Engineer: How does an antibody grip a surface where greasy side chains lie beside a polar loop of serines and lysine? It has to cover the former while satisfying the latter. The target is a bacterial Peptidase A2 domain-containing protein.

Target sequence: MNLYIDKKNHPHIKLTVFLSSKPLIVDCYVDTGFSGGISLPADLHSHFKQDAYTIQDFEIGDGSTFSSDVYKIKVQYGQTSKYLTLIFTPSPDILVGIEFLTGFKFTLDLKNFKIQLE

Starting antibody Fv: VH: EVQLVQSGAEVKKPGSSVKVSCKASGYSIRYDYISWVRQAPGQGLEWMGEILLYLDKIYYAQKFQGRVTITADESTSTAYMELSSLRSEDTAVYYCARYHFLQPLGYYWGQGTLVTVSS VL: NFMLTQPHSVSESPGKTVTISCTRSSGGIINDYVQWYQQRPGSAPTTVIYRGSNRASGVPDRFSGSIDSSSNSASLTISGLKTEDEADYYCQSIDIGTYALVFGGGTKLTVL

Backbone model:
């Protein structure tokens, strides 16, 4: 249940994130094209009550830029915990990226519909 | 202070259904997990399921799968738990509890709703 | 698919210290998944500890939480016991495989 392939063949991972008083289980799209840790939709930013770790400017495909606060958050997967960067983006999706996957063997087999993280 | 106010006590016959409401007046529940937990007389806490409207996610405890339906209405800031095919062992106090998934707010419980199932 | 086991009851005198254990049956206990609740008779539960060791707002610093990986358990420790601490205490964790919240059986604390 913590790893699955959705009906559109996207890999998902359920992570515990520590953003509040109670651990949150979030269902993340695994995006190997995303270099960061976790992204959340920007409409959540005003509800987030932690100080930014740093601020970065990001460039999008048309050459325009936007500034994003970068946060550090703790996540848990099984017995492994990590501190990851968190950004808020215009995307409606919750993404997890390369920063999380680093240190694991991630396997996505779309022939046999098998997903593993070890 | 945001309070969860639950609907009043109910007496039900076996085989019927009950729907308990949980209202957070003046507070959007879109960003909260709303969990339902019951407690039979003299017993411990038993999780039934939860909803998070922002992610369109509903989770049910396997024991209640098929008998419990959890919904919420964002416009009225009200969550609902409906339990069908009631039996005497479903006699319990039913609590809702909320937890904002982005803020370090205290986890807050409703006052509880006593549901008595008797013939 | 795990259980959390708590002692059925504990008692201690005012001013003393009590520790309530919460042992996980399978899989490793994870500090950040553990919550503790207080329930007085006739009342709804209230959170006292979240994420293993953080006190909820308004909870006195004489309440503390910890884990012991070697015994696969969490503990709630209450020092300087007061008669107002007499209540039932529940630990709770999360089964990530099912999203289920798992509660311990509860511990009745009596302050003599």
């Amino acid at each position: 249940m913590n790893l699955y392939i959705d009906k559109k063949n996207h890999p998902h991972i359920k992570l515990t994130v520590f953003l509040s008083s109670k651990p949150l289980i979030v269902d993340c799209y695994v995006d190997t094209g995303f270099s960061g840790g976790i992204s959340l939709p920007a409409d959540l930013h005003s509800h987030f009550k932690q100080d930014a770790y740093t601020i970065q400017d990001f460039e999008i495909g048309d050459g325009s830029t936007f500034s994003s606060d970068v946060y550090k958050i703790k996540v848990q997967y099984g017995q492994t915990s990590k501190y990851l960067t968190l950004i808020f983006t215009p995307s409606p999706d919750i993404l997890v990226g390369i920063e999380f996957l680093t240190g694991f063997k991630f396997t996505l087999d779309l022939k046999n519909f098998k997903i593993q993280l070890e | 202070e945001v309070q969860l106010v639950q609907s009043g006590a109910e007496v039900k016959k076996p085989g019927s259904s009950v729907k308990v409401s949980c209202k957070a007046s003046g507070y959007s529940i879109r960003y909260d997990y709303i969990s339902w937990v019951r407690q039979a007389p003299g017993q411990g806490l038993e999780w039934m399921g939860e909803i998070l409207l922002y992610l369109d996610k509903i989770y049910y405890a396997q024991k209640f799968q098929g008998r419990v339906t959890i919904t919420a209405d964002e416009s009225t800031s009200t969550a609902y738990m409906e339990l069908s095919s009631l039996r005497s062992e479903d006699t319990a106090v039913y609590y809702c509890a909320r937890y904002h998934f982005l803020q370090p707010l205290g986890y807050y419980w409703g006052q509880g709703t006593l549901v008595t199932v008797s013939s | 698919n795990f259980m959390l086991t708590q002692p059925h009851s504990v008692s201690e005198s005012p001013g003393k210290t009590v520790t309530i254990s919460c042992t996980r049956s399978s899989g490793g206990i994870i500090n950040d998944y553990v919550q503790w609740y207080q329930q007085r008779p006739g009342s709804a539960p209230t959170t006292v500890i979240y994420r293993g060791s953080n006190r909820a707002s308004g909870v006195p610093d004489r309440f503390s939480g910890s884990i012991d990986s070697s015994s696969n358990s969490a503990s709630l420790t209450i020092s300087g016991l007061k008669t107002e601490d007499e209540a039932d205490y529940y630990c709770q964790s999360i089964d990530i495989g099912t999203y289920a919240l798992v509660f311990g059986g509860g511990t009745k604390l009596t302050v003599l």

Analyst: Every structure and binding outcome here is a computed prediction, not a measurement. H: and L: mark the binder's heavy and light chains, each numbered sequentially, and residues without a prefix belong to the target. Each variant is compared with the parent sequence, the best design so far.

Engineer: What comes of H:Y31R, H:Y107M, L:G28K and L:Y33N?

Analyst: Predicted binding is about unchanged, though the pose differs. H:31 trades contact with L44 and H47 for a salt bridge to D31, and L:33 moves from F18 to P90. Neither H:M107 nor L:K28 makes steady contact. The parent sequence stays.

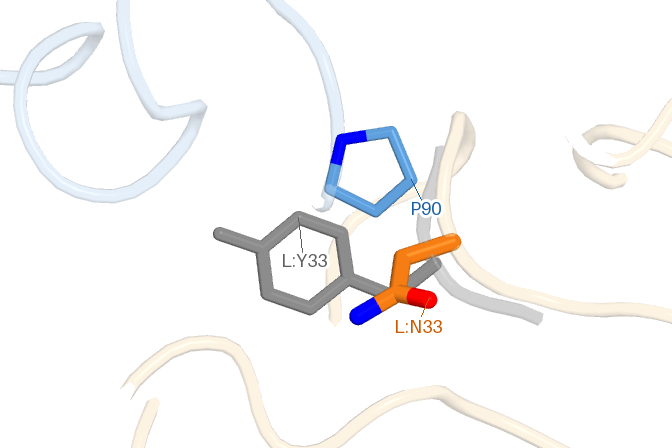
L:Y33N near P90, with the old binder laid onto the new pose, the old side chain gray, the new orange and target residues blue. Dashes in these pictures mark polar contacts in a single prediction; some don't hold up in repeat predictions, and the text doesn't count them.

Engineer: And H:Y99L with H:L105A, in CDR-H3?

Analyst: This variant ranks higher, and both edits carry forward. H:L99 settles against S20, S21 and K22, which the tyrosine only grazes. H:A105 hydrogen-bonds to S21 through its backbone, where the leucine has no steady contact. Smaller side chains may let the loops approach more closely in this setting.

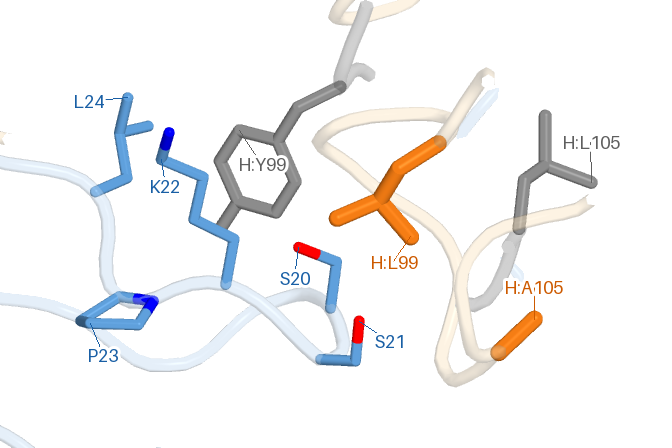
H:Y99L and H:L105A beside target residues S20 through L24.

Engineer: How about H:Y31G and H:A105S?

Analyst: Predicted binding is reduced. Glycine gives up the tyrosine's contact with helical L44 and H47, and serine loses the hydrogen bonds to S21. H:F101 also leaves L24 and L44. Lost nonpolar coverage is a plausible cause, but neither edit is isolated.

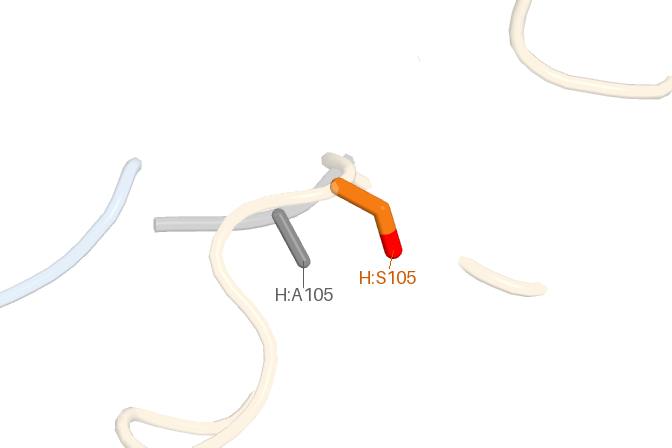
H:A105S, with the old binder laid onto the new pose and no target residue close enough to draw.

Engineer: What does H:L102F do alone?

Analyst: It is expected to hurt. Phenylalanine meets the same L19, L44, H47 and F48 as leucine and adds a backbone hydrogen bond to S20. However, H:Q103 loses its bond to H47, and H:A105 loses a bond to S21. The bulkier ring may displace its neighbours.

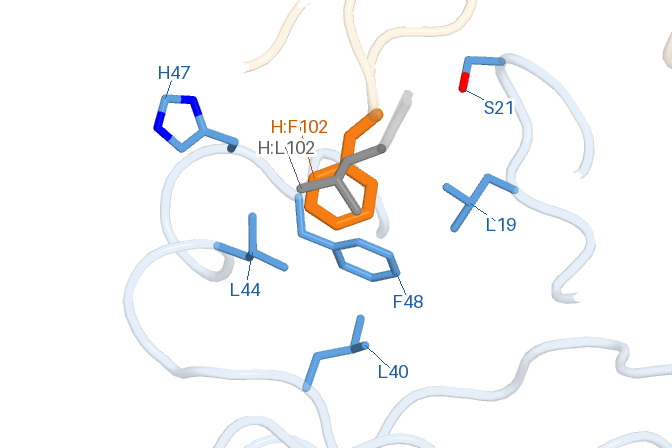
H:L102F among L19, L44, H47 and F48.

Engineer: And L:R51V, in CDR-L2?

Analyst: It is predicted to strengthen binding and joins the parent sequence. Arginine touches F18 and S21, while valine keeps only S21. L:D32 loses its salt bridge to K74, but H:Y33 gains L24, H:F101 gains L19 and H:H100 hydrogen-bonds to H47. A compact, neutral residue may let the heavy chain seat better.

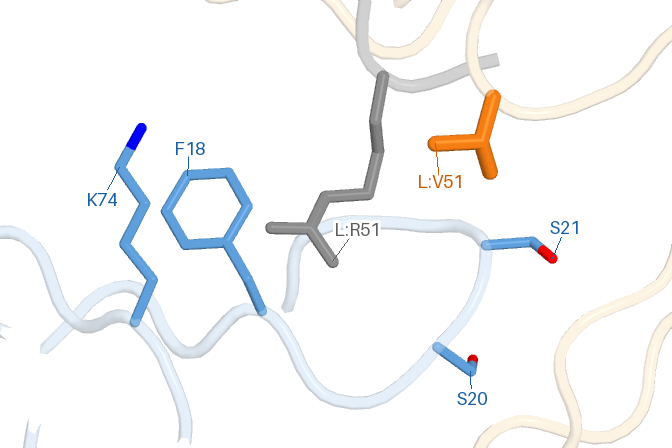
L:R51V with F18, S20, S21 and K74.

Engineer: What about L:Y99Q, in CDR-L3?

Analyst: Predicted binding holds level, so the edit is not kept. Tyrosine's contact with L24 gives way to hydrogen bonds with K22 and the P23 backbone, apparently an even trade.

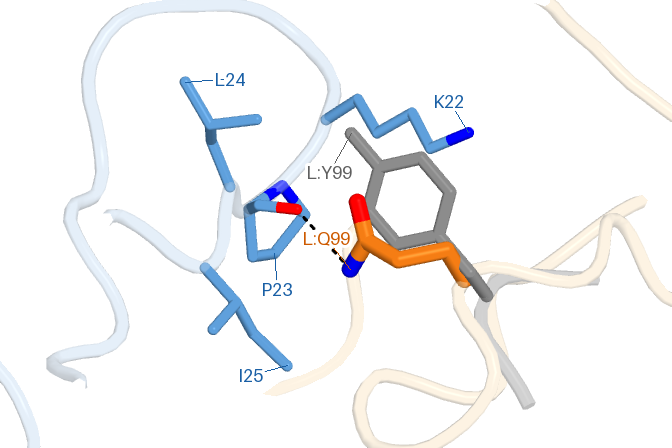
L:Y99Q beside K22, P23, L24 and I25.

Engineer: How do H:L99Y and H:A105L fare?

Analyst: Restoring these starting residues ranks lower. H:Y99 hydrogen-bonds to S20 and S21 and still meets K22, but H:105 loses its backbone bond to S21, and H:Y33 leaves L24. The new polar contacts seem not to repay those losses here.

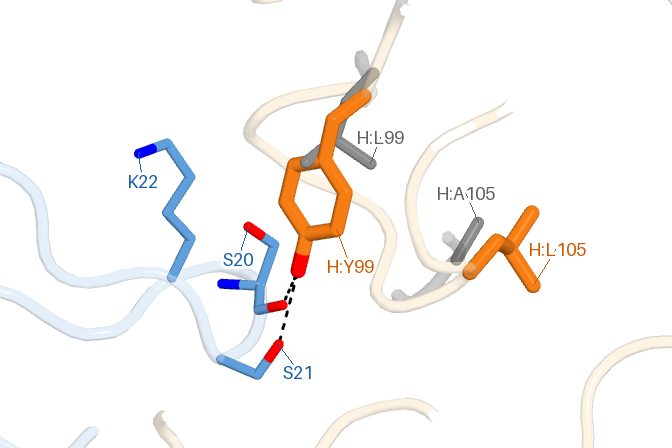
H:L99Y and H:A105L with S20, S21 and K22.

Engineer: What happens with H:Y54H, H:F101S, H:P104W and L:I96N?

Analyst: Together they are predicted to impair binding. H:54 loses its hydrogen bond to D43, and H:101 stops covering L19, L24 and L44. Tryptophan spreads over F18 through S21, far more contact than proline makes, while L:96 remains marginal. Added bulk on the loop may be a poor substitute for covering the leucines.

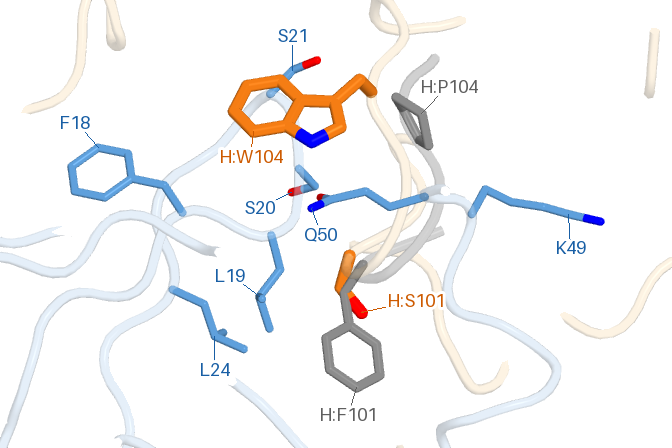
H:P104W and H:F101S near F18 through S21, L24 and K49.

Engineer: And H:L52V, H:A105L, L:Y33Q and L:L101Q?

Analyst: This variant ranks far lower. L:Q33 keeps F18 and P23 but lacks the tyrosine's reach across S21 and K22. H:52 loses a faint touch on L24, while contacts at H:105 and L:101 persist. Losing the broad aromatic face may matter, though the edits cannot be separated.

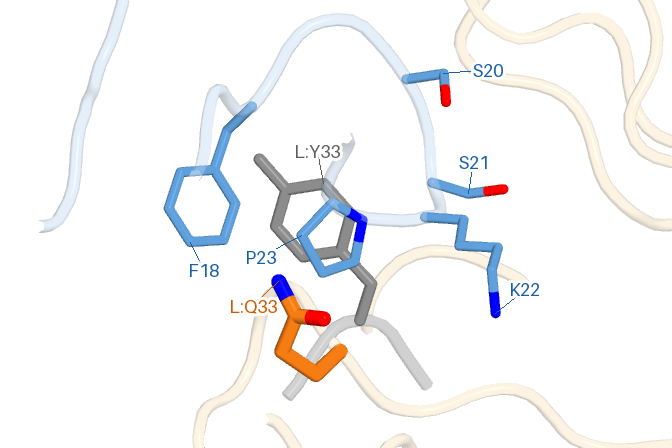
L:Y33Q beside F18 and S20 through P23.

Engineer: What about H:A105L paired with L:Y99Q?

Analyst: Predicted binding is essentially unchanged, and the parent sequence stays. H:105 loses its bond to S21, while L:Q99 keeps L24 and adds a hydrogen bond to the P23 backbone. Since L:Y99Q alone is also neutral, leucine seems tolerable at H:105 here.

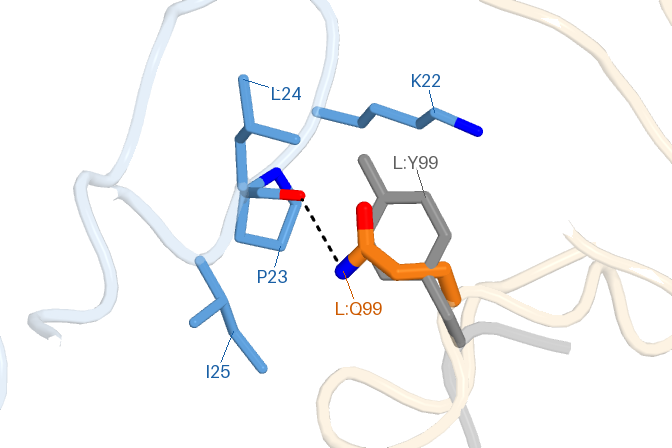
L:Y99Q with target residues K22 through I25.

Engineer: How about H:Y31F, H:Y33V, H:Q103M and L:Y99V?

Analyst: They rank about level with the parent sequence and are not kept. H:F31 still covers L44 and H47, suggesting the hydroxyl is dispensable. H:V33 keeps K22 but loses L24. H:M103 stays on K49 and swaps the H47 bond for a backbone bond to S21. L:V99 shifts from L24 to I25 and bonds to K22 through its backbone.

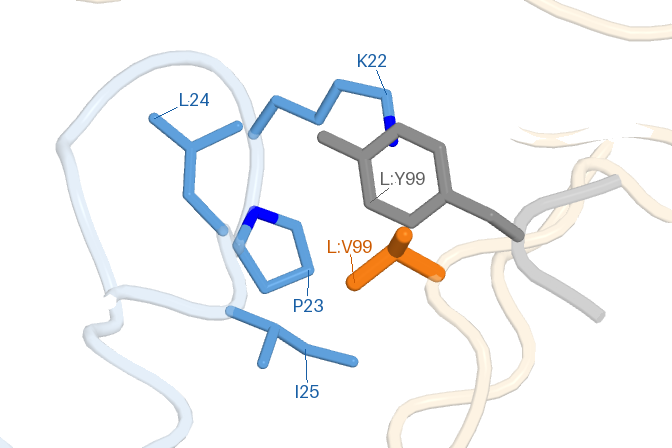
L:Y99V beside K22, P23, L24 and I25.

Engineer: And H:Y31W, H:L99Q, H:H100Y and H:Q103N?

Analyst: Predicted binding is sharply reduced. In the parent sequence, H:Y31, H:H100 and H:Q103 converge on H47, while H:L99 meets S21 and K22. Larger rings might crowd H47, but the variant cannot be placed reliably, so no new contacts explain the result.

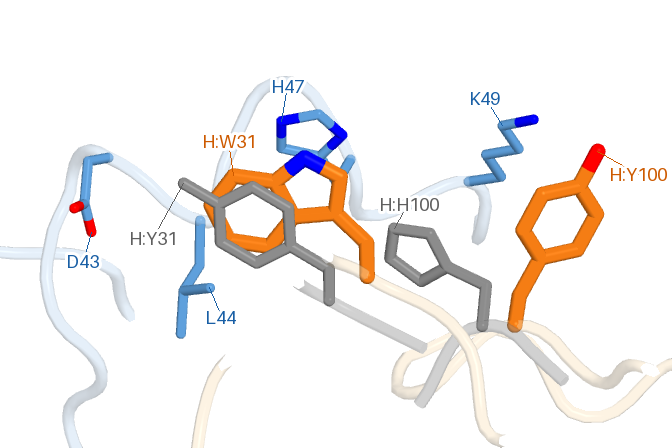
H:Y31W and H:H100Y with D43, L44, H47 and K49.

Engineer: What follows from H:Y54D and the framework edit L:Y50R?

Analyst: They are expected to hurt badly, and the binding geometry becomes uncertain. H:Y54 normally bonds to D43 and rests against L44, whereas L:Y50 only brushes S21. An aspartate near D43 could cause charge repulsion, though that is an inference from the old pose.

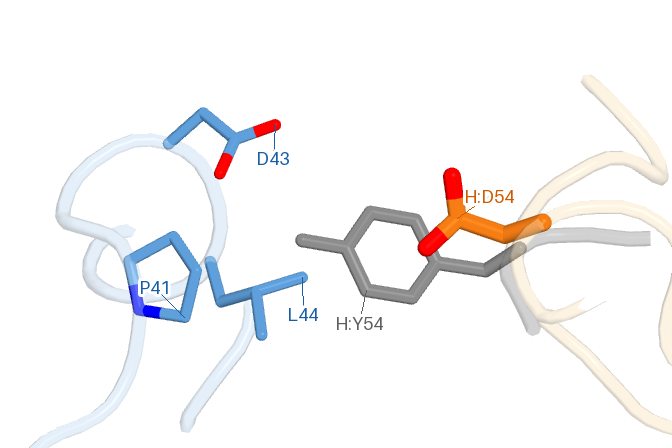
H:Y54D near P41, D43 and L44, with the variant laid onto the parent sequence's pose.

Engineer: And H:Q103P with L:V51R?

Analyst: That pair ranks far lower, with no dependable pose. Proline cannot reproduce glutamine's hydrogen bond to the H47 backbone and may distort CDR-H3. The other edit replaces the valine beside S21 with the arginine that already ranks below it.

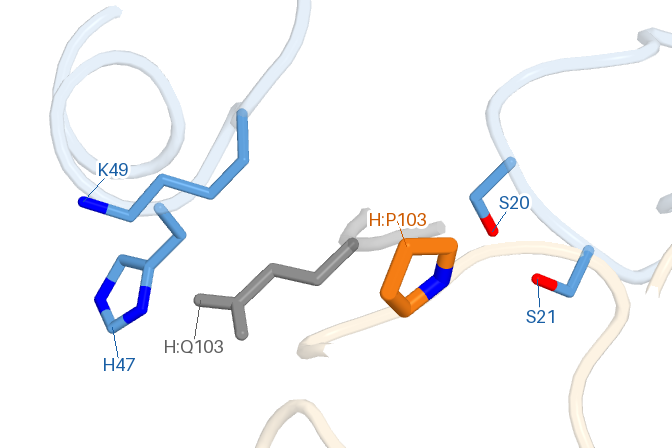
H:Q103P near S20, S21, H47 and K49, with the variant laid onto the parent sequence's pose.

Engineer: What about H:L99H and H:F101Y?

Analyst: They are predicted to weaken binding greatly, leaving the new contacts unknown. In the parent sequence, H:F101 lies among L19, L24 and L44, where burying a hydroxyl could be costly. Histidine might equally upset the fit of H:99 against S21 and K22.

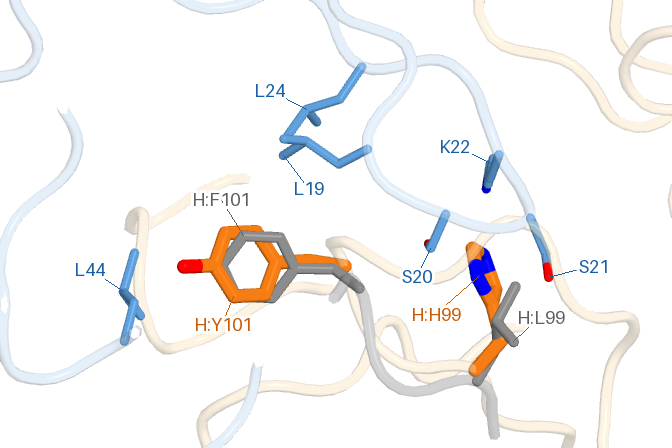
H:F101Y and H:L99H near L19 through K22, L24 and L44, with the variant laid onto the parent sequence's pose.

Engineer: How do H:Y54F, H:Q103L, L:V51R and L:L101D fare?

Analyst: Predicted binding falls steeply. H:F54 and H:L103 keep touching L44 and K49, respectively, but lose their hydrogen bonds to D43 and H47. L:R51 gains a bond to the S20 backbone, and L:D101 turns a faint touch on K22 into a salt bridge. Those gains apparently cannot compensate.

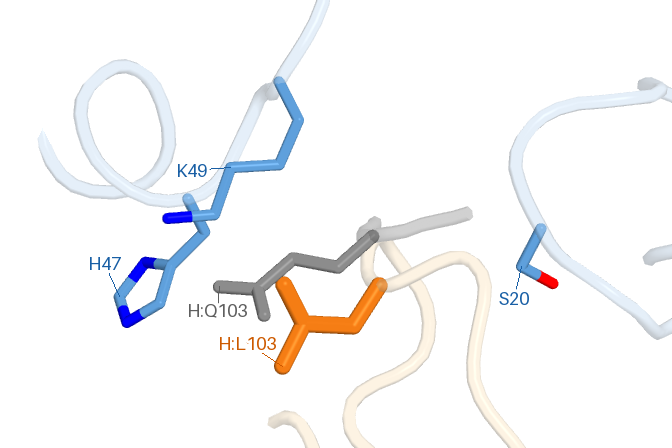
H:Q103L with S20, H47 and K49.

Engineer: And H:Y33F, H:L99Y, H:A105L and L:Y99Q?

Analyst: Predicted binding is improved, and all four edits carry forward. H:F33 retains K22 and L24, H:Y99 adds a hydrogen bond to K22, and H:L105 leans on S21 in place of bonding to it. L:Q99 keeps L24 and bonds to the backbone of P23 and I25, while H:K57 reaches L24 and I25. The H:99 and H:105 pair ranks lower by itself and L:Y99Q is neutral, so the edits may cooperate. H:Y33F is never tested alone.

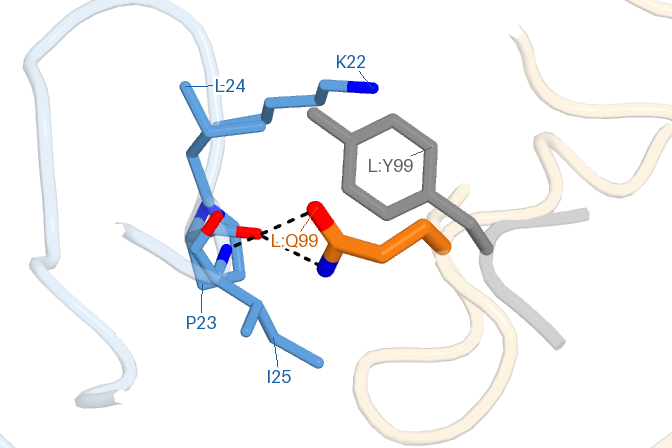
L:Y99Q alongside K22, P23, L24 and I25.

Engineer: Which design is best overall?

Analyst: That last variant, which ranks far higher than the start and has a confidently predicted interface. Its net edits are H:Y33F, L:R51V and L:Y99Q, because H:99 and H:105 return to their starting residues.

Final sequence: VH: EVQLVQSGAEVKKPGSSVKVSCKASGYSIRYDFISWVRQAPGQGLEWMGEILLYLDKIYYAQKFQGRVTITADESTSTAYMELSSLRSEDTAVYYCARYHFLQPLGYYWGQGTLVTVSS VL: NFMLTQPHSVSESPGKTVTISCTRSSGGIINDYVQWYQQRPGSAPTTVIYVGSNRASGVPDRFSGSIDSSSNSASLTISGLKTEDEADYYCQSIDIGTQALVFGGGTKLTVL

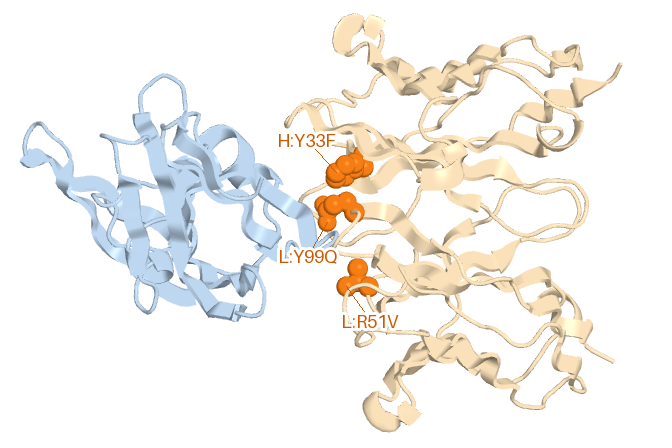
The final complex, with the target pale blue, the binder pale orange and side chains that differ from the start as orange spheres.

Engineer: So what does this target want from a binder?

Analyst: The predictions favor nonpolar coverage bordered by hydrogen bonds. H:F101 and H:L102 cover L19 and L44, with tyrosine or phenylalanine at H:31 over L44 and H47. Around them, polar side chains link H:Y54 to D43, and H:H100 and H:Q103 to H47.

Along the loop and strands, the favored design lays the ring of L:Y33 across F18 and S21 through P23, and that of H:F33 on K22 and L24. Acidic H:E50 pairs with K22, L:I94 and L:I96 meet P23, and the amide of L:Q99 suits the exposed target backbone. Valine is preferred to arginine at L:51, the only predicted gain isolated to one edit. The choices at H:99 and H:105 depend on their surroundings.

The predictions argue against phenylalanine at H:102. Less directly, since the edits come in groups, they disfavor glycine at H:31, hydroxyl-bearing residues at H:101, proline at H:103 and replacing H:Y54. They favor keeping the fit across the whole site over adding a salt bridge or a large ring at its expense.